# A nanobody against a STAS/SEC14 domain protein

The target is a STAS/SEC14 domain-containing protein from Bacteroidota: MITKLESLRPDTLVYELSWAIIGAEIASIEPDLKEMEDKYGKVKLLISLNSKGETFDALLEQFILGIKHWNKIDKIAFVGEKKWWKPLIAINNVFTKFDEKYFDLDEFDAAWEWLGES

The starting nanobody is: DVQLVESGGGLVQAGGSLRVSCAASGRTSSIYNIGWFRQAPGKEREFVAAIDVKLQTVYYADSVKGRFTISRDSAKNTVYLQMNSLKPEDTAVYYCAAKRSPDVSDYNIPSKYDYWGQGTQVTVSS

Folding the sequences together gives this model.
């Protein structure tokens, strides 16, 4: 499930990912991606991961595979509970045109710094 | 260990504007949400608006969306609620509250908020 949250940063989209992601949900966020591309020339994302009963690998892979073809994605910060090292390995097997970085729940400030003024 | 002090309440005529402030002090690094709730005479306390200071996201009750704006000055550790196009129905005591829980889904649940201010009266005359 992809839930859109209203961001205070006008150049950055914020979503929460939970459970499983389906293709209709990926299609539903495409207008947001286009709006950000039209307005800023690139798309930045902060993604909050809800890991209740699911692995981070599955959520990350489903999301990355769903959006990897979008040309103007610049950076994606993933923030979630770090319970196992496996999510980073799964991402390394997916070719993307954008930078992605993973942050723990106590690293929100670092995530924002990396996305923007870092 | 967190203190919240509201200010800026008062009397305003319908259609007018008012800004209320919530100054936070103490151990604020553990706070995920700062929110505004209100309670009118004879009614239950209801959610108005909240800001998640970690995700940098904002949330509004349907009854205030488009009229009210929540914002934060992180340097002053202060949250503002700008209230425009005020209606007599907005008359209430406005409470600032702070939540330590990182759960993103409970921003509108008063019982999830750990710290509360004393409230500031907002009165909208017809």
């Amino acid at each position: 499930m992809i839930t859109k949250l209203e961001s205070l940063r006008p150049d950055t989209l914020v979503y929460e990912l939970s459970w499983a992601i389906i293709g209709a949900e990926i299609a539903s966020i495409e207008p947001d991606l286009k709006e950000m591309e039209d307005k800023y020339g690139k798309v930045k994302l902060l993604i909050s991961l809800n890991s209740k009963g699911e692995t981070f690998d599955a959520l990350l892979e489903q999301f990355i595979l769903g959006i990897k073809h979008w040309n103007k994605i610049d950076k994606i910060a993933f923030v979630g509970e770090k319970k196992w090292w496996k999510p980073l390995i799964a991402i390394n097997n997916v070719f993307t045109k954008f930078d992605e970085k993973y942050f723990d729940l106590d690293e929100f400030d670092a995530a924002w710094e990396w996305l923007g003024e870092s | 260990d967190v203190q919240l002090v509201e200010s800026g309440g008062g009397l305003v005529q319908a259609g007018g504007s008012l800004r209320v402030s919530c100054a936070a002090s103490g151990r604020t690094s553990s706070i995920y949400n700062i929110g505004w709730f209100r309670q009118a005479p004879g009614k239950e306390r209801e959610f108005v608006a909240a800001i998640d200071v970690k995700l940098q996201t904002v949330y509004y009750a349907d009854s205030v969306k488009g009229r009210f704006t929540i914002s934060r000055d992180s340097a002053k550790n202060t949250v503002y609620l700008q209230m425009n196009s005020l209606k007599p129905e907005d008359t209430a005591v406005y409470y600032c509250a702070a939540k330590r829980s990182p759960d993103v889904s409970d921003y509108n649940i008063p019982s999830k908020y750990d710290y509360w201010g004393q409230g500031t009266q907002v009165t909208v005359s017809s």

The site spans the target's strand residues Val14, Glu16, Leu46 and Asn50, a loop from Leu5 to Arg9, and the helix residues Phe108 and Trp112. The nanobody meets it mainly through CDR2, with some help from CDR3. Numbering runs sequentially along each chain rather than following an antibody scheme. Structures and binding changes alike come from a prediction model's assessment of each interface, not from measurement.

## CDR2 and the hydrophobic patch

The first variant, Leu55→Met/Thr57→Ala/Tyr59→Leu, is predicted to strengthen binding. Leu55 touched only the target's Phe108, whereas the longer, flexible methionine also reaches Leu5, Val14, Leu46 and Ser48. Ala57 keeps threonine's contacts with Leu5 and Val14 but gives up Glu6, and Leu59 rests against Leu5, which tyrosine only grazed. Better hydrophobic packing is a plausible cause, though the substitutions share the credit. This becomes the working design.

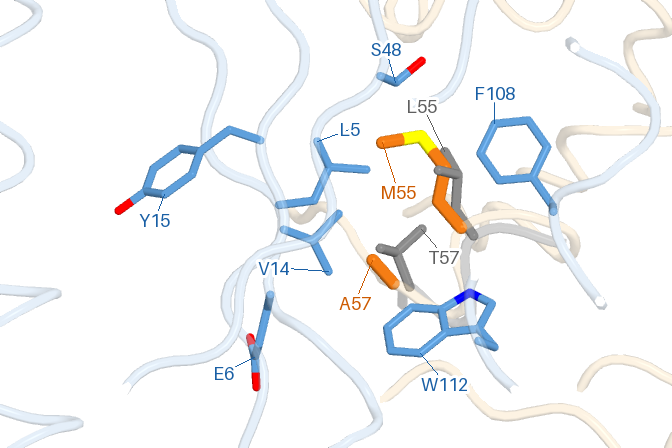
Leu55→Met and Thr57→Ala near the target's Leu5, Val14 and Phe108, with old side chains gray, new ones orange and target residues blue. Each close-up shows one of several predicted models, with close polar atoms joined by dashes; the text counts only contacts that most of the models share.

With Met55→Leu/Ala57→Val/Ser105→Asp, predicted affinity decreases. The binder's Asp105 gains a salt bridge to the target's Lys52 and a hydrogen bond to Asn50, but loses serine's backbone bond to Glu16. Val57 adds contact with Glu6, while residue 55 retreats to Phe108 alone and Leu59 leaves Leu5. The gains apparently fail to cover the losses.

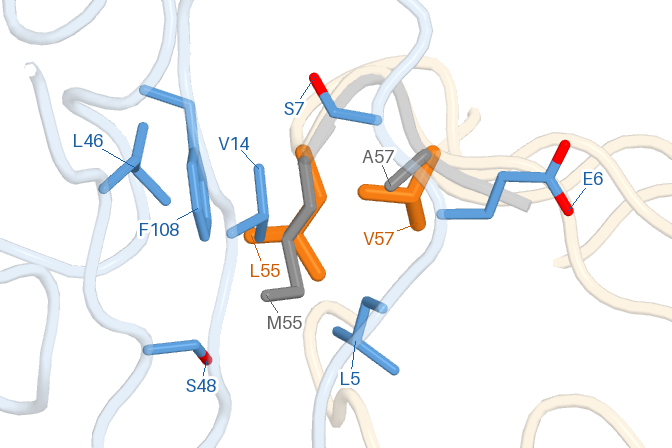
Met55→Leu and Ala57→Val beside the target's Leu5, Glu6, Val14 and Phe108.

The modelled interface deteriorates sharply with Met55→Asn/Gln56→Met/Val104→Arg. The nanobody can no longer be placed reliably, so only the old contacts offer clues. Polar asparagine seems ill suited to methionine's greasy patch, and arginine may crowd the spot where Val104 lay against the target's Leu5 and Glu16. The change at 56, beside Trp112, cannot be judged separately.

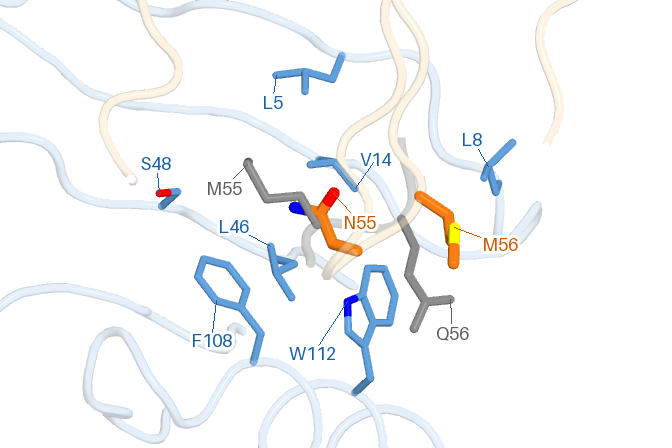
Met55→Asn and Gln56→Met laid onto the working design's pose, near the target's Leu8, Val14, Phe108 and Trp112.

## CDR2 along the target's loop and helix

Val58→Leu is expected to be a much weaker binder, with no dependable binding geometry. Val58 makes a backbone-to-backbone hydrogen bond with the target's Glu6 and nestles against Glu6 and Leu8. Leucine is similarly hydrophobic but longer, suggesting that this position is particular about shape.

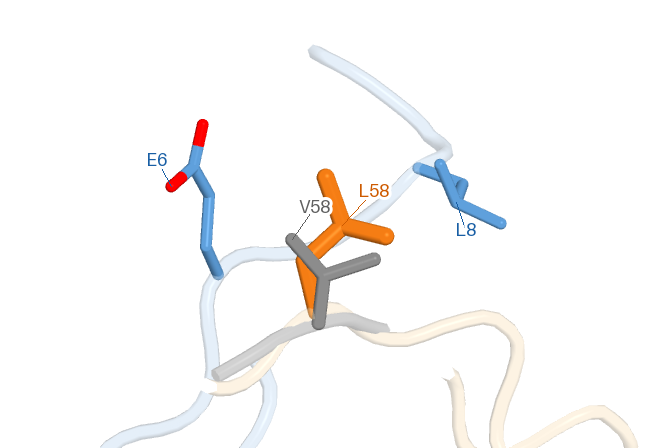
Val58→Leu next to the target's Glu6 and Leu8.

Lys54→Val is predicted to weaken binding greatly and leaves the nanobody's position uncertain. Lysine lies against the target's Phe108 while its backbone hydrogen-bonds to Trp112. Its long hydrocarbon stem can cover an aromatic ring, and short, branched valine may lack the reach or disturb the backbone.

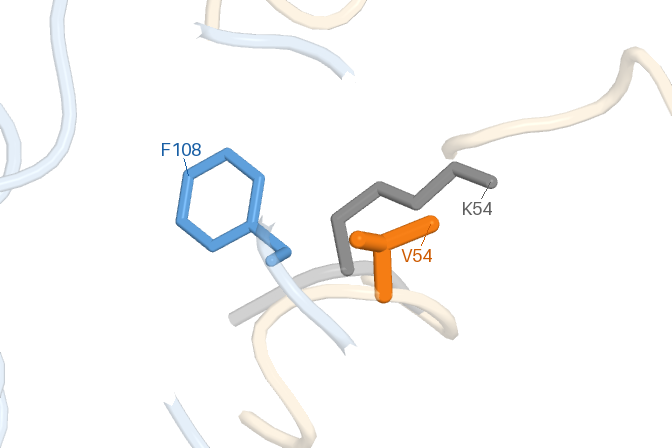
Lys54→Val beside the target's Phe108.

Under Val58→Pro/Ser105→Ala, the modelled interaction gets far weaker and no convincing complex emerges. Proline has no backbone NH and restricts the chain's shape, which could upset the pairing with the target's Glu6. Alanine also removes the hydroxyl that bonded to Lys52. Either change might contribute.

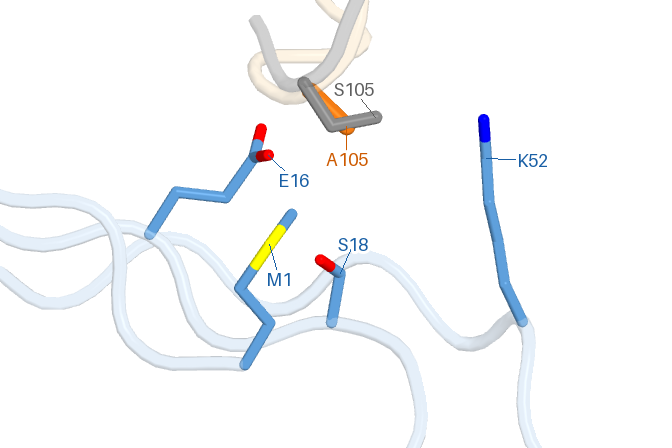
Ser105→Ala laid onto the working design's pose, near the target's Glu16, Ser18 and Lys52.

Predicted affinity decreases steeply for Ala57→Asp, again without a trustworthy placement. Alanine's methyl group sits against the target's Leu5 and Val14. Burying a carboxylate there would probably cost it its surrounding water while offering no positive partner in return.

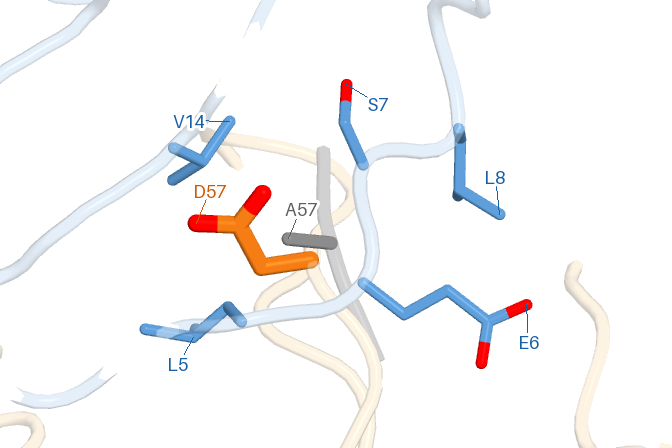
Ala57→Asp laid onto the working design's pose, beside the target's Leu5, Glu6 and Val14.

## CDR3 and the CDR2 core

Asp106→Trp leaves predicted affinity essentially unchanged. Neither residue touches the target consistently, so the large ring seems to have nothing to engage. Elsewhere, the binder's Tyr32 loses a hydrogen bond to the backbone of the target's Leu105, and Asp103 stops packing against Asn50, at no evident cost. The working design keeps Asp106.

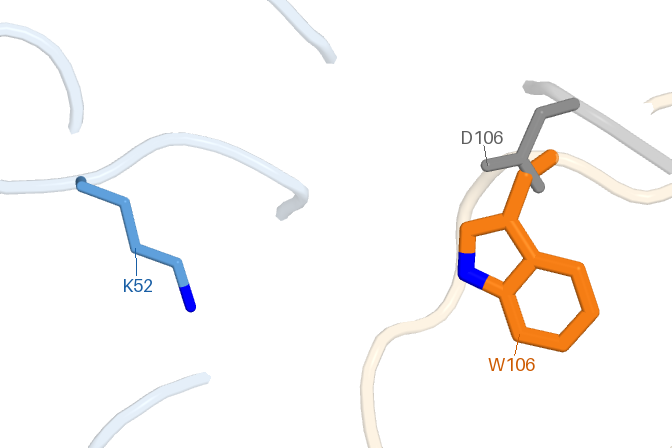
Asp106→Trp shown with the target's Lys52.

The modelled interface deteriorates badly with Val58→Lys/Leu59→Gln/Asp103→Glu, and its geometry becomes unreliable. Two hydrophobic side chains that met the target's Leu5, Glu6 and Leu8 turn polar. Glutamate also lengthens an acid that bonded to Asn50 and Lys52 while lying near the like-charged Glu16. The individual effects cannot be separated.

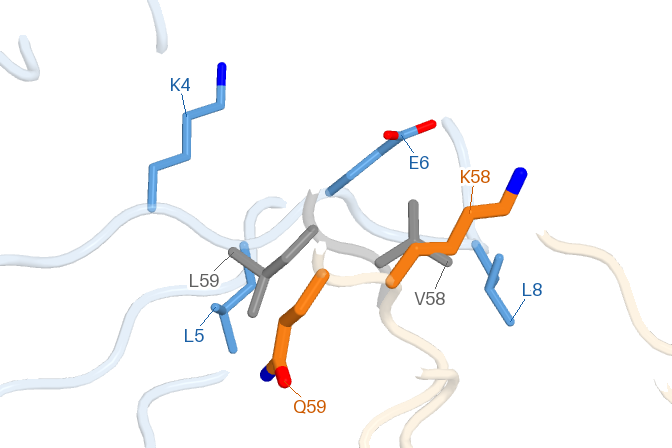
Val58→Lys and Leu59→Gln along the target's Lys4, Leu5, Glu6 and Leu8.

Val58→Ile/Ser105→Met is likewise expected to be a far weaker binder, with no well-defined arrangement on the target. Isoleucine adds just one carbon beside the target's Glu6 and Leu8, and methionine cannot reproduce serine's hydrogen bond to Lys52. The result fits a tight space at 58, although the second substitution prevents a firm conclusion.

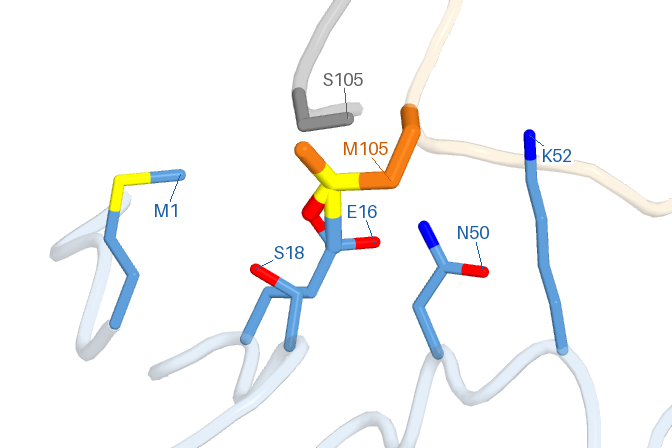
Ser105→Met near the target's Met1, Glu16 and Lys52.

Leu59→Val is predicted to weaken binding. The shorter side chain has no lasting contact with the target's Leu5, and the binder's Met55 loses touch with that residue too. Leucine's extra reach appears to help hold this hydrophobic cluster together.

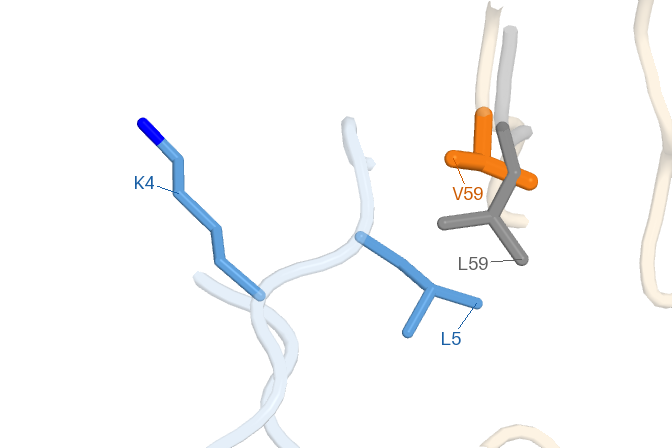
Leu59→Val beside the target's Lys4 and Leu5.

The modelled interaction also gets weaker with Met55→Leu alone. Here leucine still contacts the target's Val14, Leu46, Ser48 and Phe108, but misses Leu5, and the binder's Tyr32 loses its hydrogen bond. This isolates one substitution from the first variant and supports methionine, whose unbranched chain probably fits the patch better.

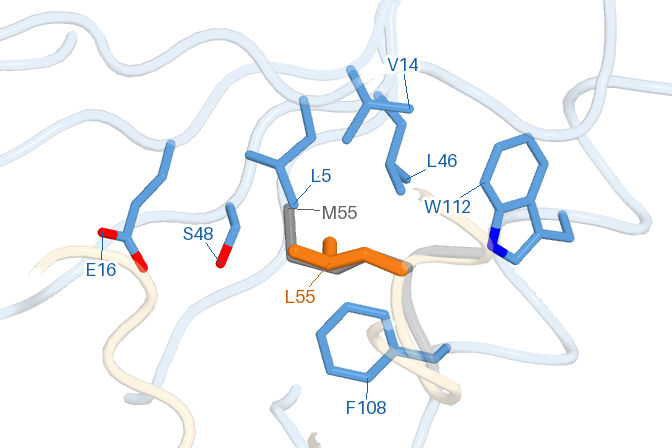
Met55→Leu among the target's Leu5, Val14, Leu46, Ser48 and Phe108.

For Ala57→Gln/Asp103→Glu/Ser105→Asn, predicted affinity decreases drastically and the model finds no credible docking. Glutamine brings polar bulk to alanine's place against the target's Leu5 and Val14, echoing the aspartate variant. The two CDR3 substitutions may also disrupt the bonds to Asn50 and Lys52. The working design remains the first variant.

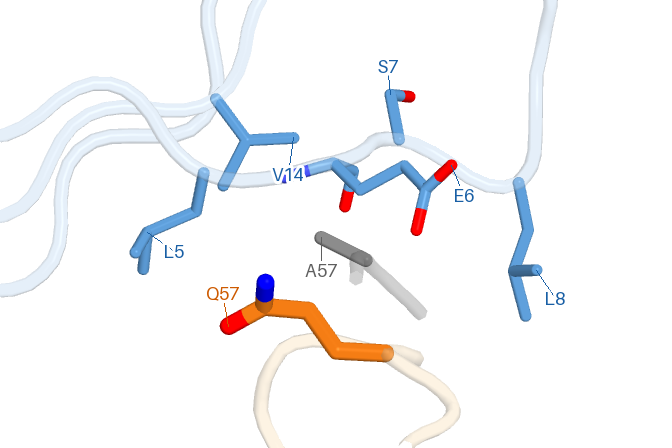
Ala57→Gln laid onto the working design's pose, near the target's Leu5, Leu8 and Val14.

## CDR3 around the target's Glu16

With Ser105→Tyr, the modelled interface improves. Tyrosine keeps the backbone hydrogen bond to the target's Glu16 and trades serine's bond to Lys52 for packing against Met1, Trp19 and Lys52. A broad aromatic ring seems to cover surface that serine could not reach. It also suggests that losing serine's hydroxyl need not explain the earlier setbacks, all of which included CDR2 changes. Tyr105 joins the working design.

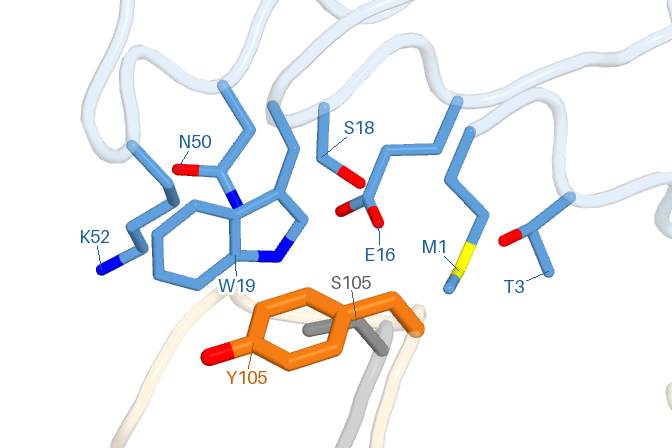
Ser105→Tyr near the target's Met1, Glu16, Trp19 and Lys52.

Gln56→Leu/Asp103→Tyr is predicted to strengthen binding further. Leu56 preserves glutamine's backbone bond with the target's Leu8 and its contact with Trp112. Tyr103 gives up aspartate's hydrogen bond to Asn50 and salt bridge to Lys52, and instead lies against Glu16, Asn50 and the target's Leu105. The binder's Pro102 now meets that leucine too, while Tyr105 leaves Lys52. Added packing and the removal of a negative charge near Glu16 could explain the gain, but Leu56 may also contribute. Both substitutions are kept.

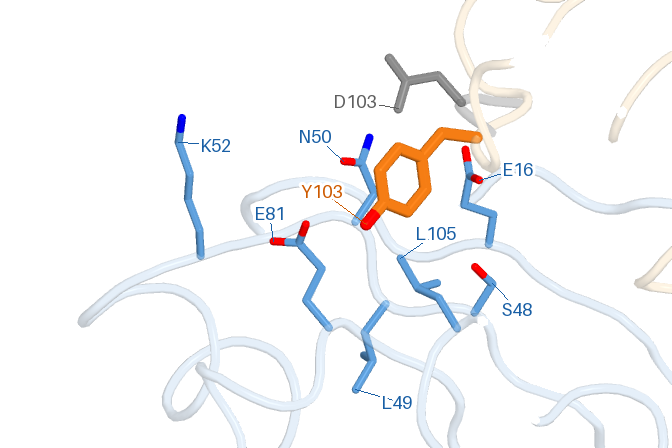
Asp103→Tyr near the target's Glu16, Asn50, Lys52 and Leu105.

## The whole interface

That last variant is the best design overall, with a confidently modelled interface and much stronger predicted binding than the start. It carries Leu55→Met/Gln56→Leu/Thr57→Ala/Tyr59→Leu/Asp103→Tyr/Ser105→Tyr.

Its sequence is: DVQLVESGGGLVQAGGSLRVSCAASGRTSSIYNIGWFRQAPGKEREFVAAIDVKMLAVLYADSVKGRFTISRDSAKNTVYLQMNSLKPEDTAVYYCAAKRSPYVYDYNIPSKYDYWGQGTQVTVSS

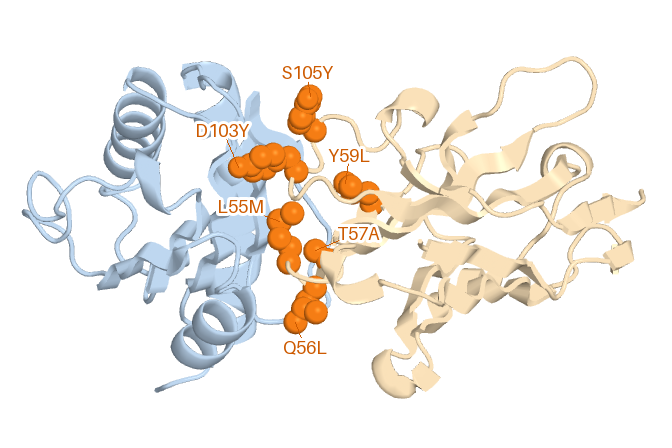
The final complex, with the target pale blue, the binder pale orange and side chains that differ from the start as orange spheres.

In CDR2, the predictions favor closely fitted, mostly hydrophobic side chains, alongside backbone bonds from residues 56 and 58 to the target's Leu8 and Glu6. Position 54 suits lysine's long stem against Phe108, and 55 suits flexible methionine across Leu5, Val14, Leu46 and Phe108. Leucine is accommodated at 56 beside Trp112. Small alanine fits at 57, valine at 58, and leucine supplies the reach to Leu5 at 59.

In CDR3, they favor aromatic coverage on either side of Val104, which holds its backbone bond to the target's Glu16. Tyr105 lies against Met1 and Trp19, and Tyr103, tested only together with Leu56, covers Glu16, Asn50 and the target's Leu105. A salt bridge to Lys52 appears dispensable, and bulk at 106 brings no predicted gain.

The changes to avoid, by these predictions, are shorter, branched side chains at 54, 55 and 59, charge or polar bulk at 57, and replacement of Val58: every variant that altered it was predicted to bind far more weakly.